# Designing a minibinder against a YfiR family protein

An arginine on a loop of the target, a YfiR family protein from Burkholderiaceae, meets two acidic side chains, a tryptophan and the backbone of a 67-residue minibinder. Beside it lies a patch of largely nonpolar residues. Every structure and outcome here is a computed prediction, and none rests on a binding measurement.

Target sequence, possibly one domain of the protein: MPHGLRAPLACLVWLVCGATFGTALAQTPEAGATPNARDANVRQVVLGIISFTRWPAAPAKVRLCVVGNADYARDLLSGPLPSIGVPVEANRVPATEPAIGSLCDAVYLGAVSDTERRQLLANLAGHPVLTLSERSDSCTLGIMFCLNVDQERVTFDINLDTVARSGVRVHPNVLRLARKPGTP

Starting binder: SPDDGYISFDEFRERVKLEGLELDEQALRLFYIWMEAEAADNPNPGAFDEEALEKYMEEIREFVEQQ

The predicted pose of the binder on its target:
Amino acid sequence: MPHGLRAPLACLVWLVCGATFGTALAQTPEAGATPNARDANVRQVVLGIISFTRWPAAPAKVRLCVVGNADYARDLLSGPLPSIGVPVEANRVPATEPAIGSLCDAVYLGAVSDTERRQLLANLAGHPVLTLSERSDSCTLGIMFCLNVDQERVTFDINLDTVARSGVRVHPNVLRLARKPGTP
Amino acid sequence: SPDDGYISFDEFRERVKLEGLELDEQALRLFYIWMEAEAADNPNPGAFDEEALEKYMEEIREFVEQQ
Repeated sequence: MPHGLRAPLACLVWLVCGATFGTALAQTPEAGATPNARDANVRQVVLGIISFTRWPAAPAKVRLCVVGNADYARDLLSGPLPSIGVPVEANRVPATEPAIGSLCDAVYLGAVSDTERRQLLANLAGHPVLTLSERSDSCTLGIMFCLNVDQERVTFDINLDTVARSGVRVHPNVLRLARKPGTP
Repeated sequence: SPDDGYISFDEFRERVKLEGLELDEQALRLFYIWMEAEAADNPNPGAFDEEALEKYMEEIREFVEQQ
């Protein structure tokens, strides 16, 4: 019996409208997004290292000073940082700032001259400051954590002598941050 | 050293070995540095008494088990 199963036209209208608008929306690029997973991974590892660090006088907020020409610090500097149980505030500070050891709880080092690095380290001496560098060669030069940054992940080398002399305490669980995907 | 009531790194390494715990050299040294710093906050002499060492061995055991 030829009954009410004859092709309802409503199905054809649905196909035309749904397909056309859905496709156009799916192709819109995200303007203003931070597309560089590298900088996001650097931020995640830096905040992780900070989360395993204790200062002799627990700061109300961790003052993270970004020093020199930093290639990977955009996400560290680009707005409020996620809480790690304590607020973290990142600001640029000159490498030559003589009070850097009292102004900063942590220093993230980009490219600086040899003279600037020596002055920075001299001004940090005796202050409980966590030191990190985005440059992998800096651990032989008195920095605690030296990042190895690539497109997919961030690992780090640790200068254990610098850690021991730093005046801050680093919990050994920090070693988990760069071992497997999703470890942070 | 026995003279100052602190454990040497070699004594610490041997204690970790006696507990049957396996750490690479970097992790072992980082635990030693951490333990020494924690002990320096303790005003009592002999900050490395057996109770304190048992606490640190348990922290190391948890680290090893989660590897």

That arginine is the target's R169. The binder's second helix runs past it and across the target's L160, P172 and L175, while its third helix reaches the target's R176. Each variant carries mutations in the binder and is compared with the current lead, the best design up to that point.

## 1. Positions 2 and 30

What follows from P to L at position 2 and L to F at position 30? P2 lies in a loop with no steady target contact, while L30, in the second helix, rests on the target's L160, P172 and L175.

Computed binding goes up, and this variant becomes the current lead. F30 keeps the leucine's partners and adds the target's I158, V170, H171 and V174, although the binder's R29 no longer packs against L160. The ring probably fills this nonpolar pocket more fully. L2 makes no lasting contact, so F30 is the likelier cause, though it is not tested alone.

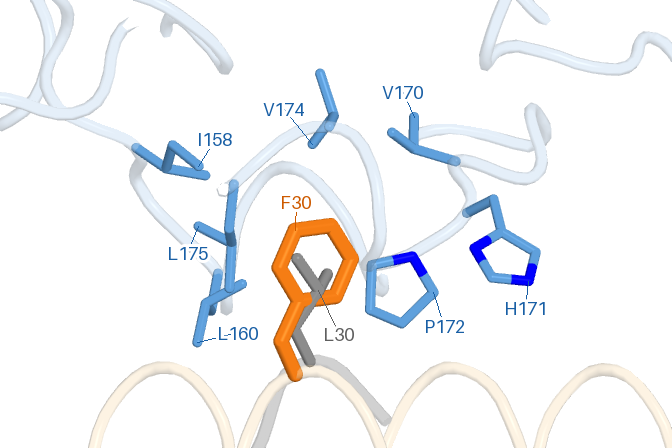
L to F at position 30, with the old side chain in gray, the new one in orange, and target residues including I158, L160, P172 and L175 in blue. The close-ups each come from a single predicted structure, whose polar contacts are dashed; some don't hold up in repeat predictions, and the text doesn't count them.

## 2. Positions 30 and 37

How does the binder respond to F to Y at position 30 and A to W at position 37? F30 occupies the pocket, and A37, further along the helix, touches the target's R169 and hydrogen-bonds to it through the backbone.

Computed binding stays about level, so the lead is unchanged. Y30 adds a hydrogen bond to the backbone of the target's V170, and W37 gains the target's V163 and V170. However, the binder's W34 and E38 lose their contacts with the target's R169, and its E59 loses a hydrogen bond to the target's H171. Gains and losses may cancel.

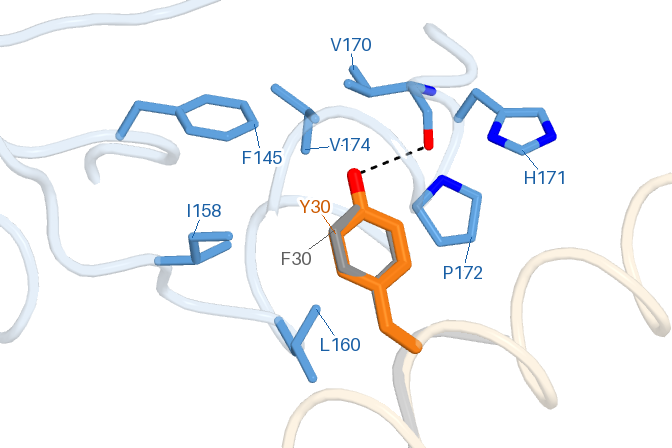
F to Y at position 30, shown with target residues including I158, L160, V170 and P172.

## 3. Positions 29 and 38

What is the effect of R to Y at position 29 and E to R at position 38? Both are in the second helix, where R29 forms a salt bridge with the target's D161, and E38 with the target's R54 and R169.

The pair is predicted to impair binding and is dropped. Y29 touches the target's L160 and hydrogen-bonds to D161, while R38 brings a positive charge close to the target's R169. The binder also loses W34's packing and A37's hydrogen bond at R169, along with E59's bond to H171. Charge repulsion is a plausible cause, though the lost salt bridge at position 29 may contribute.

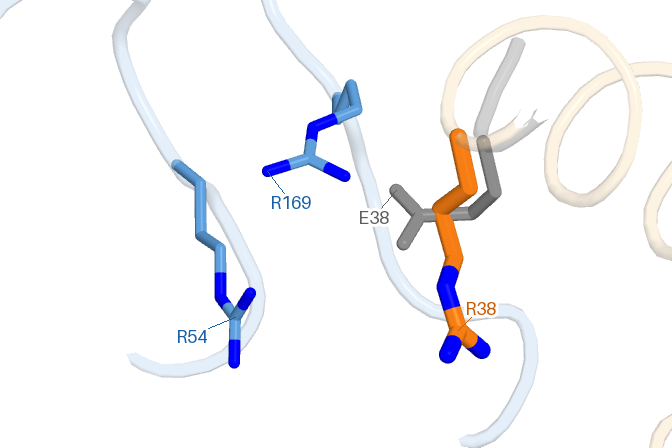
E to R at position 38, beside the target's R54 and R169.

## 4. Positions 27 and 38

What about A to F at position 27 together with E to R at position 38? A27, in the second helix, only grazes the target's L175, and E38 pairs with the two target arginines.

Computed binding goes down sharply, and the lead stands. The complex cannot be modelled with confidence, so no new contacts can be described. Both variants containing R38 fare poorly, which suggests that a positive charge is unsuitable here, but the bulk of F27 could also interfere.

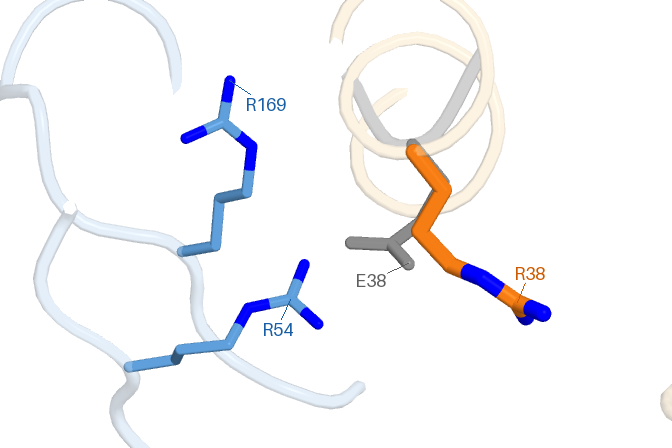
E to R at position 38, drawn with the target's R54 and R169.

## 5. Positions 31 and 34

What comes of F to W at position 31 and W to Y at position 34? On successive turns of the second helix, F31 touches the target's P172, and W34 lies against the target's R169, H171 and P172.

The combination is computed to be favorable and becomes the current lead, with L2 and F30 retained. W31 now also reaches the target's H171, and Y34 adds the target's V170. The two rings may follow the contour of this loop better in their new arrangement, but their separate contributions are unknown.

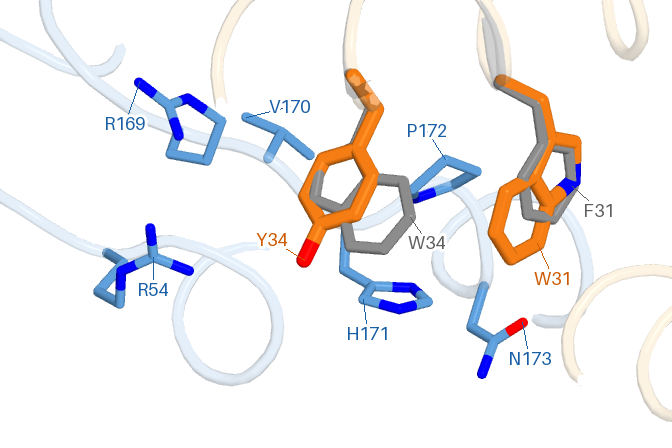
W to Y at position 34 and F to W at position 31, with target residues including R169, V170, H171 and P172.

## 6. Positions 34 and 59

Where do Y to H at position 34 and E to I at position 59 take the design? Y34 covers the target's R169 through P172, and E59, in the third helix, hydrogen-bonds to the target's H171.

Computed binding goes down, and neither mutation is kept. H34 no longer reaches the target's V170, and I59, whose side chain cannot hydrogen-bond, has no stable target contact. Either loss could weaken the predicted hold on this loop.

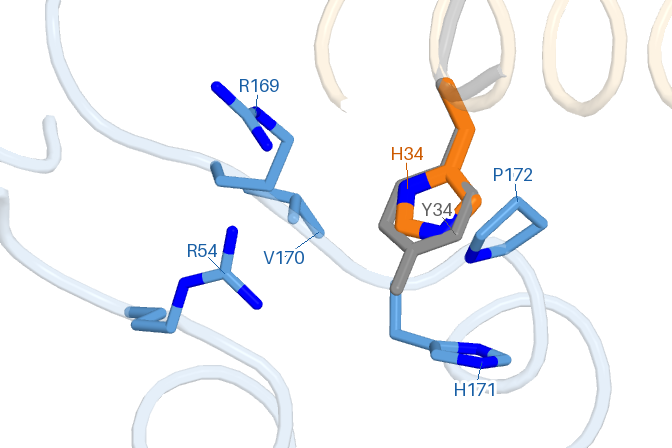
Y to H at position 34, with target residues including R169, V170, H171 and P172.

## 7. Positions 24 and 66

What happens with D to T at position 24 and Q to A at position 66? D24, in a loop, forms a salt bridge with the target's R179. Q66, near the binder's C-terminus, packs against and hydrogen-bonds to the target's R176.

The pair is computed to be roughly neutral, leaving the lead in place. T24 has no steady partner, and A66 still touches R176 without the hydrogen bond. These polar links seem dispensable, perhaps because water competes for them at the rim of the interface.

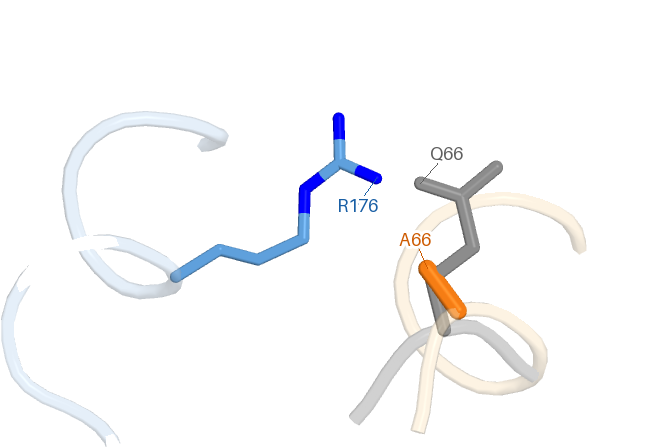
Q to A at position 66, next to the target's R176.

## 8. Positions 14 and 62

How does the design fare with E to A at position 14 and E to Q at position 62? These glutamates, in the first and third helices, have no consistent contact with the target.

Computed binding hardly moves, and the lead stays. Neither replacement engages the target, so these two negative charges appear to matter little.

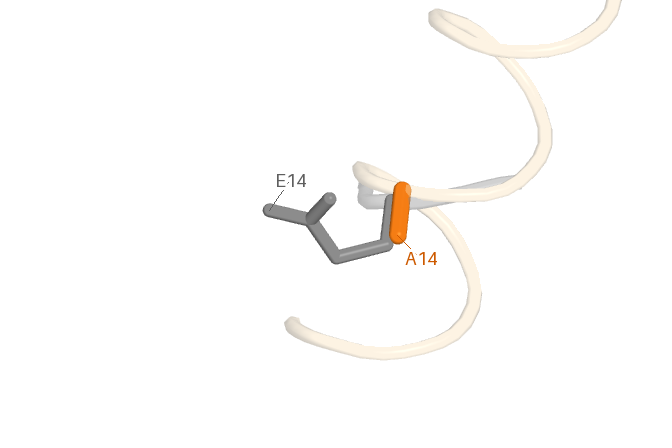
E to A at position 14, with no target residue near enough to draw.

## 9. Positions 52 and 57

What results from A to M at position 52 and M to L at position 57? Both sit in the third helix without a steady target partner.

No clear change in binding is predicted, and the variant is set aside. M52 and L57 also stay off the interface, which probably explains why resizing these nonpolar side chains achieves little.

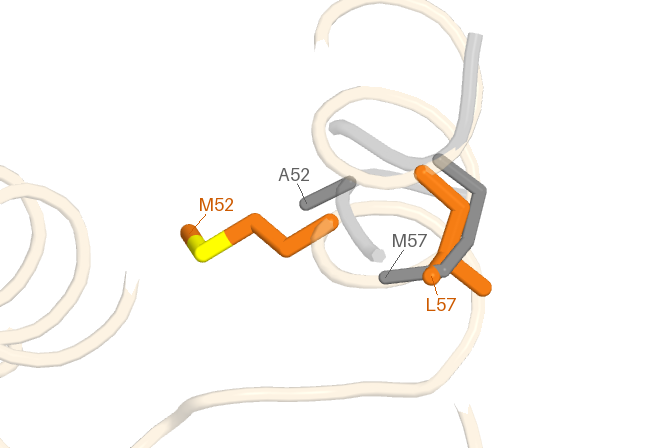
A to M at position 52 and M to L at position 57, with no target residue close enough to show.

## 10. Positions 6 and 51

What do Y to T at position 6 and E to A at position 51 bring? Neither Y6, in a loop, nor E51, in the third helix, keeps contact with the target.

The variant is predicted to bind about as well as the current lead, which remains. T6 and A51 gain no partners, and the ring and charge they replace seem unnecessary for the modelled interface.

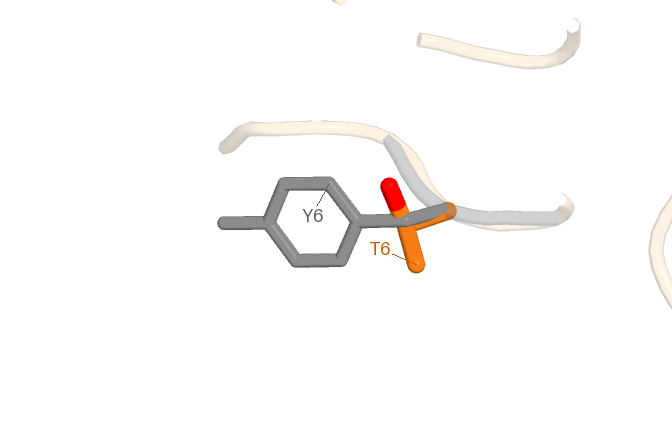
Y to T at position 6, with no target residue in drawing range.

## 11. Positions 17 and 19

What is the outcome of K to E at position 17 and E to A at position 19? Both belong to the first helix and lack lasting target contacts.

Computed binding is essentially unchanged, as is the lead. Neither new residue engages the target. A charge reversal is tolerated here, presumably because it faces no target charge.

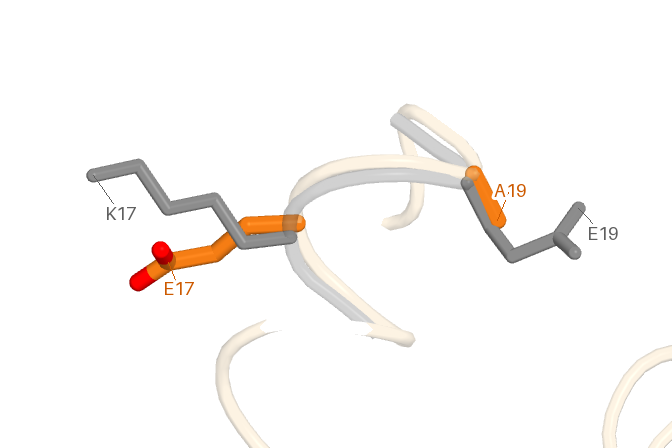
K to E at position 17 and E to A at position 19, with no target residue near enough to appear.

## 12. Positions 24 and 52

What if D to T at position 24 is paired with A to M at position 52? D24 holds its salt bridge with the target's R179, while A52 has no steady partner.

The effect is again computed to be about neutral, and the lead is retained. T24 just brushes the target's P184, and M52 stays off the interface. This supports the inference that the salt bridge adds little.

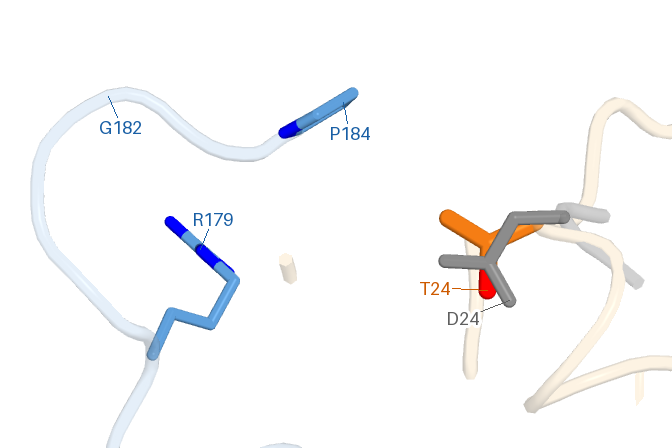
D to T at position 24, shown with the target's R179, G182 and P184.

## 13. Positions 30 and 31

What follows from F to V at position 30 and W to F at position 31? F30 sits in the pocket lined by the target's I158, L160, V170 and V174, and W31 rests on the target's H171 and P172.

These mutations are predicted to impair binding severely and are discarded. V30 reaches only the target's P172 and L175, and F31 only P172, though the binder's R29 regains the target's L160. Since F31 was present in an earlier lead, the underfilled pocket is the likelier main cause.

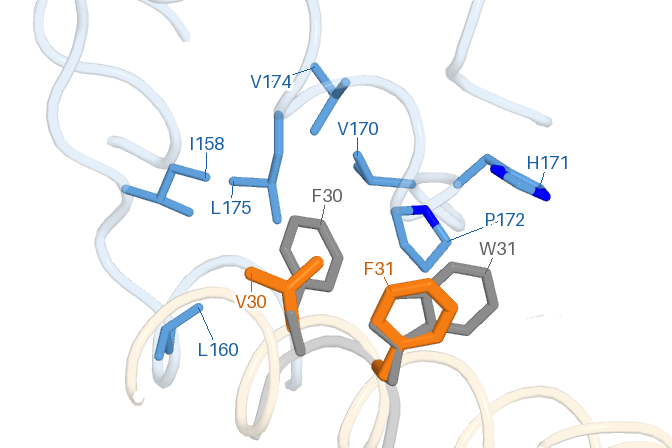
F to V at position 30 and W to F at position 31, with target residues including I158, L160, H171 and P172.

## 14. Positions 34 and 63

How do Y to L at position 34 and F to L at position 63 play out? Y34 lies along the target's R169 through P172, and F63, in the third helix, packs against the target's N173, L175 and R176.

Computed binding drops steeply, so the lead holds. No reliable bound arrangement emerges, leaving no contacts to explain the result. Leucine may be unable to replace a broad, flat ring at one or both positions.

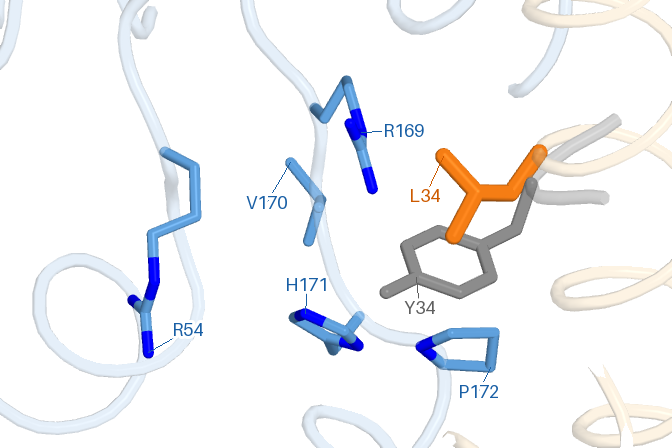
Y to L at position 34, with target residues including R169, V170, H171 and P172.

## 15. Positions 30 and 31

What happens with F to W at position 30 and W to M at position 31? F30 fills the nonpolar pocket, and W31 covers the target's H171 and P172.

The pair is computed to be strongly unfavorable and is not adopted. W30 reaches the target's F145 and hydrogen-bonds to the backbone of V170, but both new residues lose the target's H171. The binder's I33 leaves the target's L160, and its F63 shifts from the target's L175 and R176 to P172. Tryptophan may be too bulky and displace the helices, although losing the ring at position 31 could also be responsible.

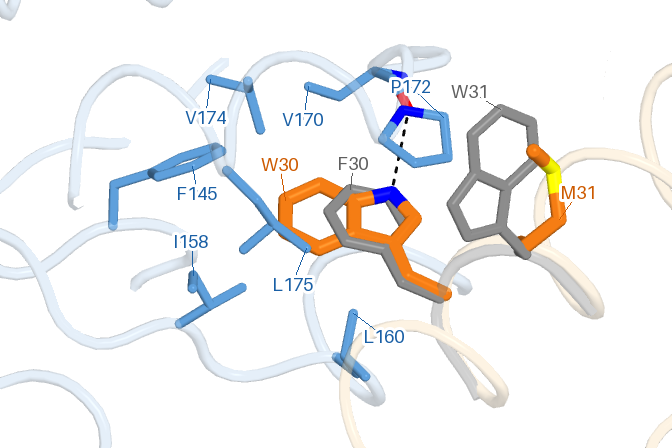
F to W at position 30 and W to M at position 31, with target residues including F145, I158, V170 and P172.

## What this target wants

The best design is variant 5, which carries L2, F30, W31 and Y34. It has a confidently modelled interface and is predicted to bind far better than the starting binder.

Final binder: SLDDGYISFDEFRERVKLEGLELDEQALRFWYIYMEAEAADNPNPGAFDEEALEKYMEEIREFVEQQ

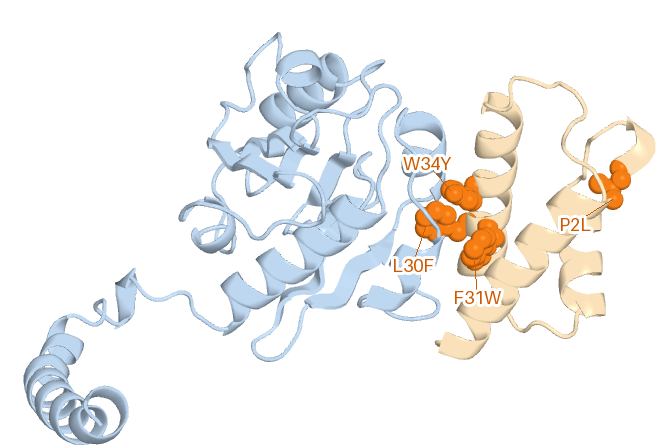
The final complex, with the target in pale blue, the binder in pale orange, and side chains that differ from the start as orange spheres.

The predictions favor an interface carried by the binder's second helix, with support from the third. Position 30 suits a single aromatic ring in the pocket around the target's I158, L160, V170 and V174: phenylalanine, or possibly tyrosine. Tryptophan at 31 and tyrosine at 34 are favored together over the target's loop and P172. The acidic E38 and D41 complement the target's R169, with E38 also pairing with R54. E59 and F63 appear worth keeping for their contacts with the target's H171 and with its L175 and R176, respectively.

The predictions argue against arginine at 38, valine or tryptophan at 30, and shrinking the rings at 31, 34 and 63, though each of these was tried only alongside another mutation. The polar contacts at 24 and 66 appear optional, and variants that change only positions away from the interface offer little predicted gain.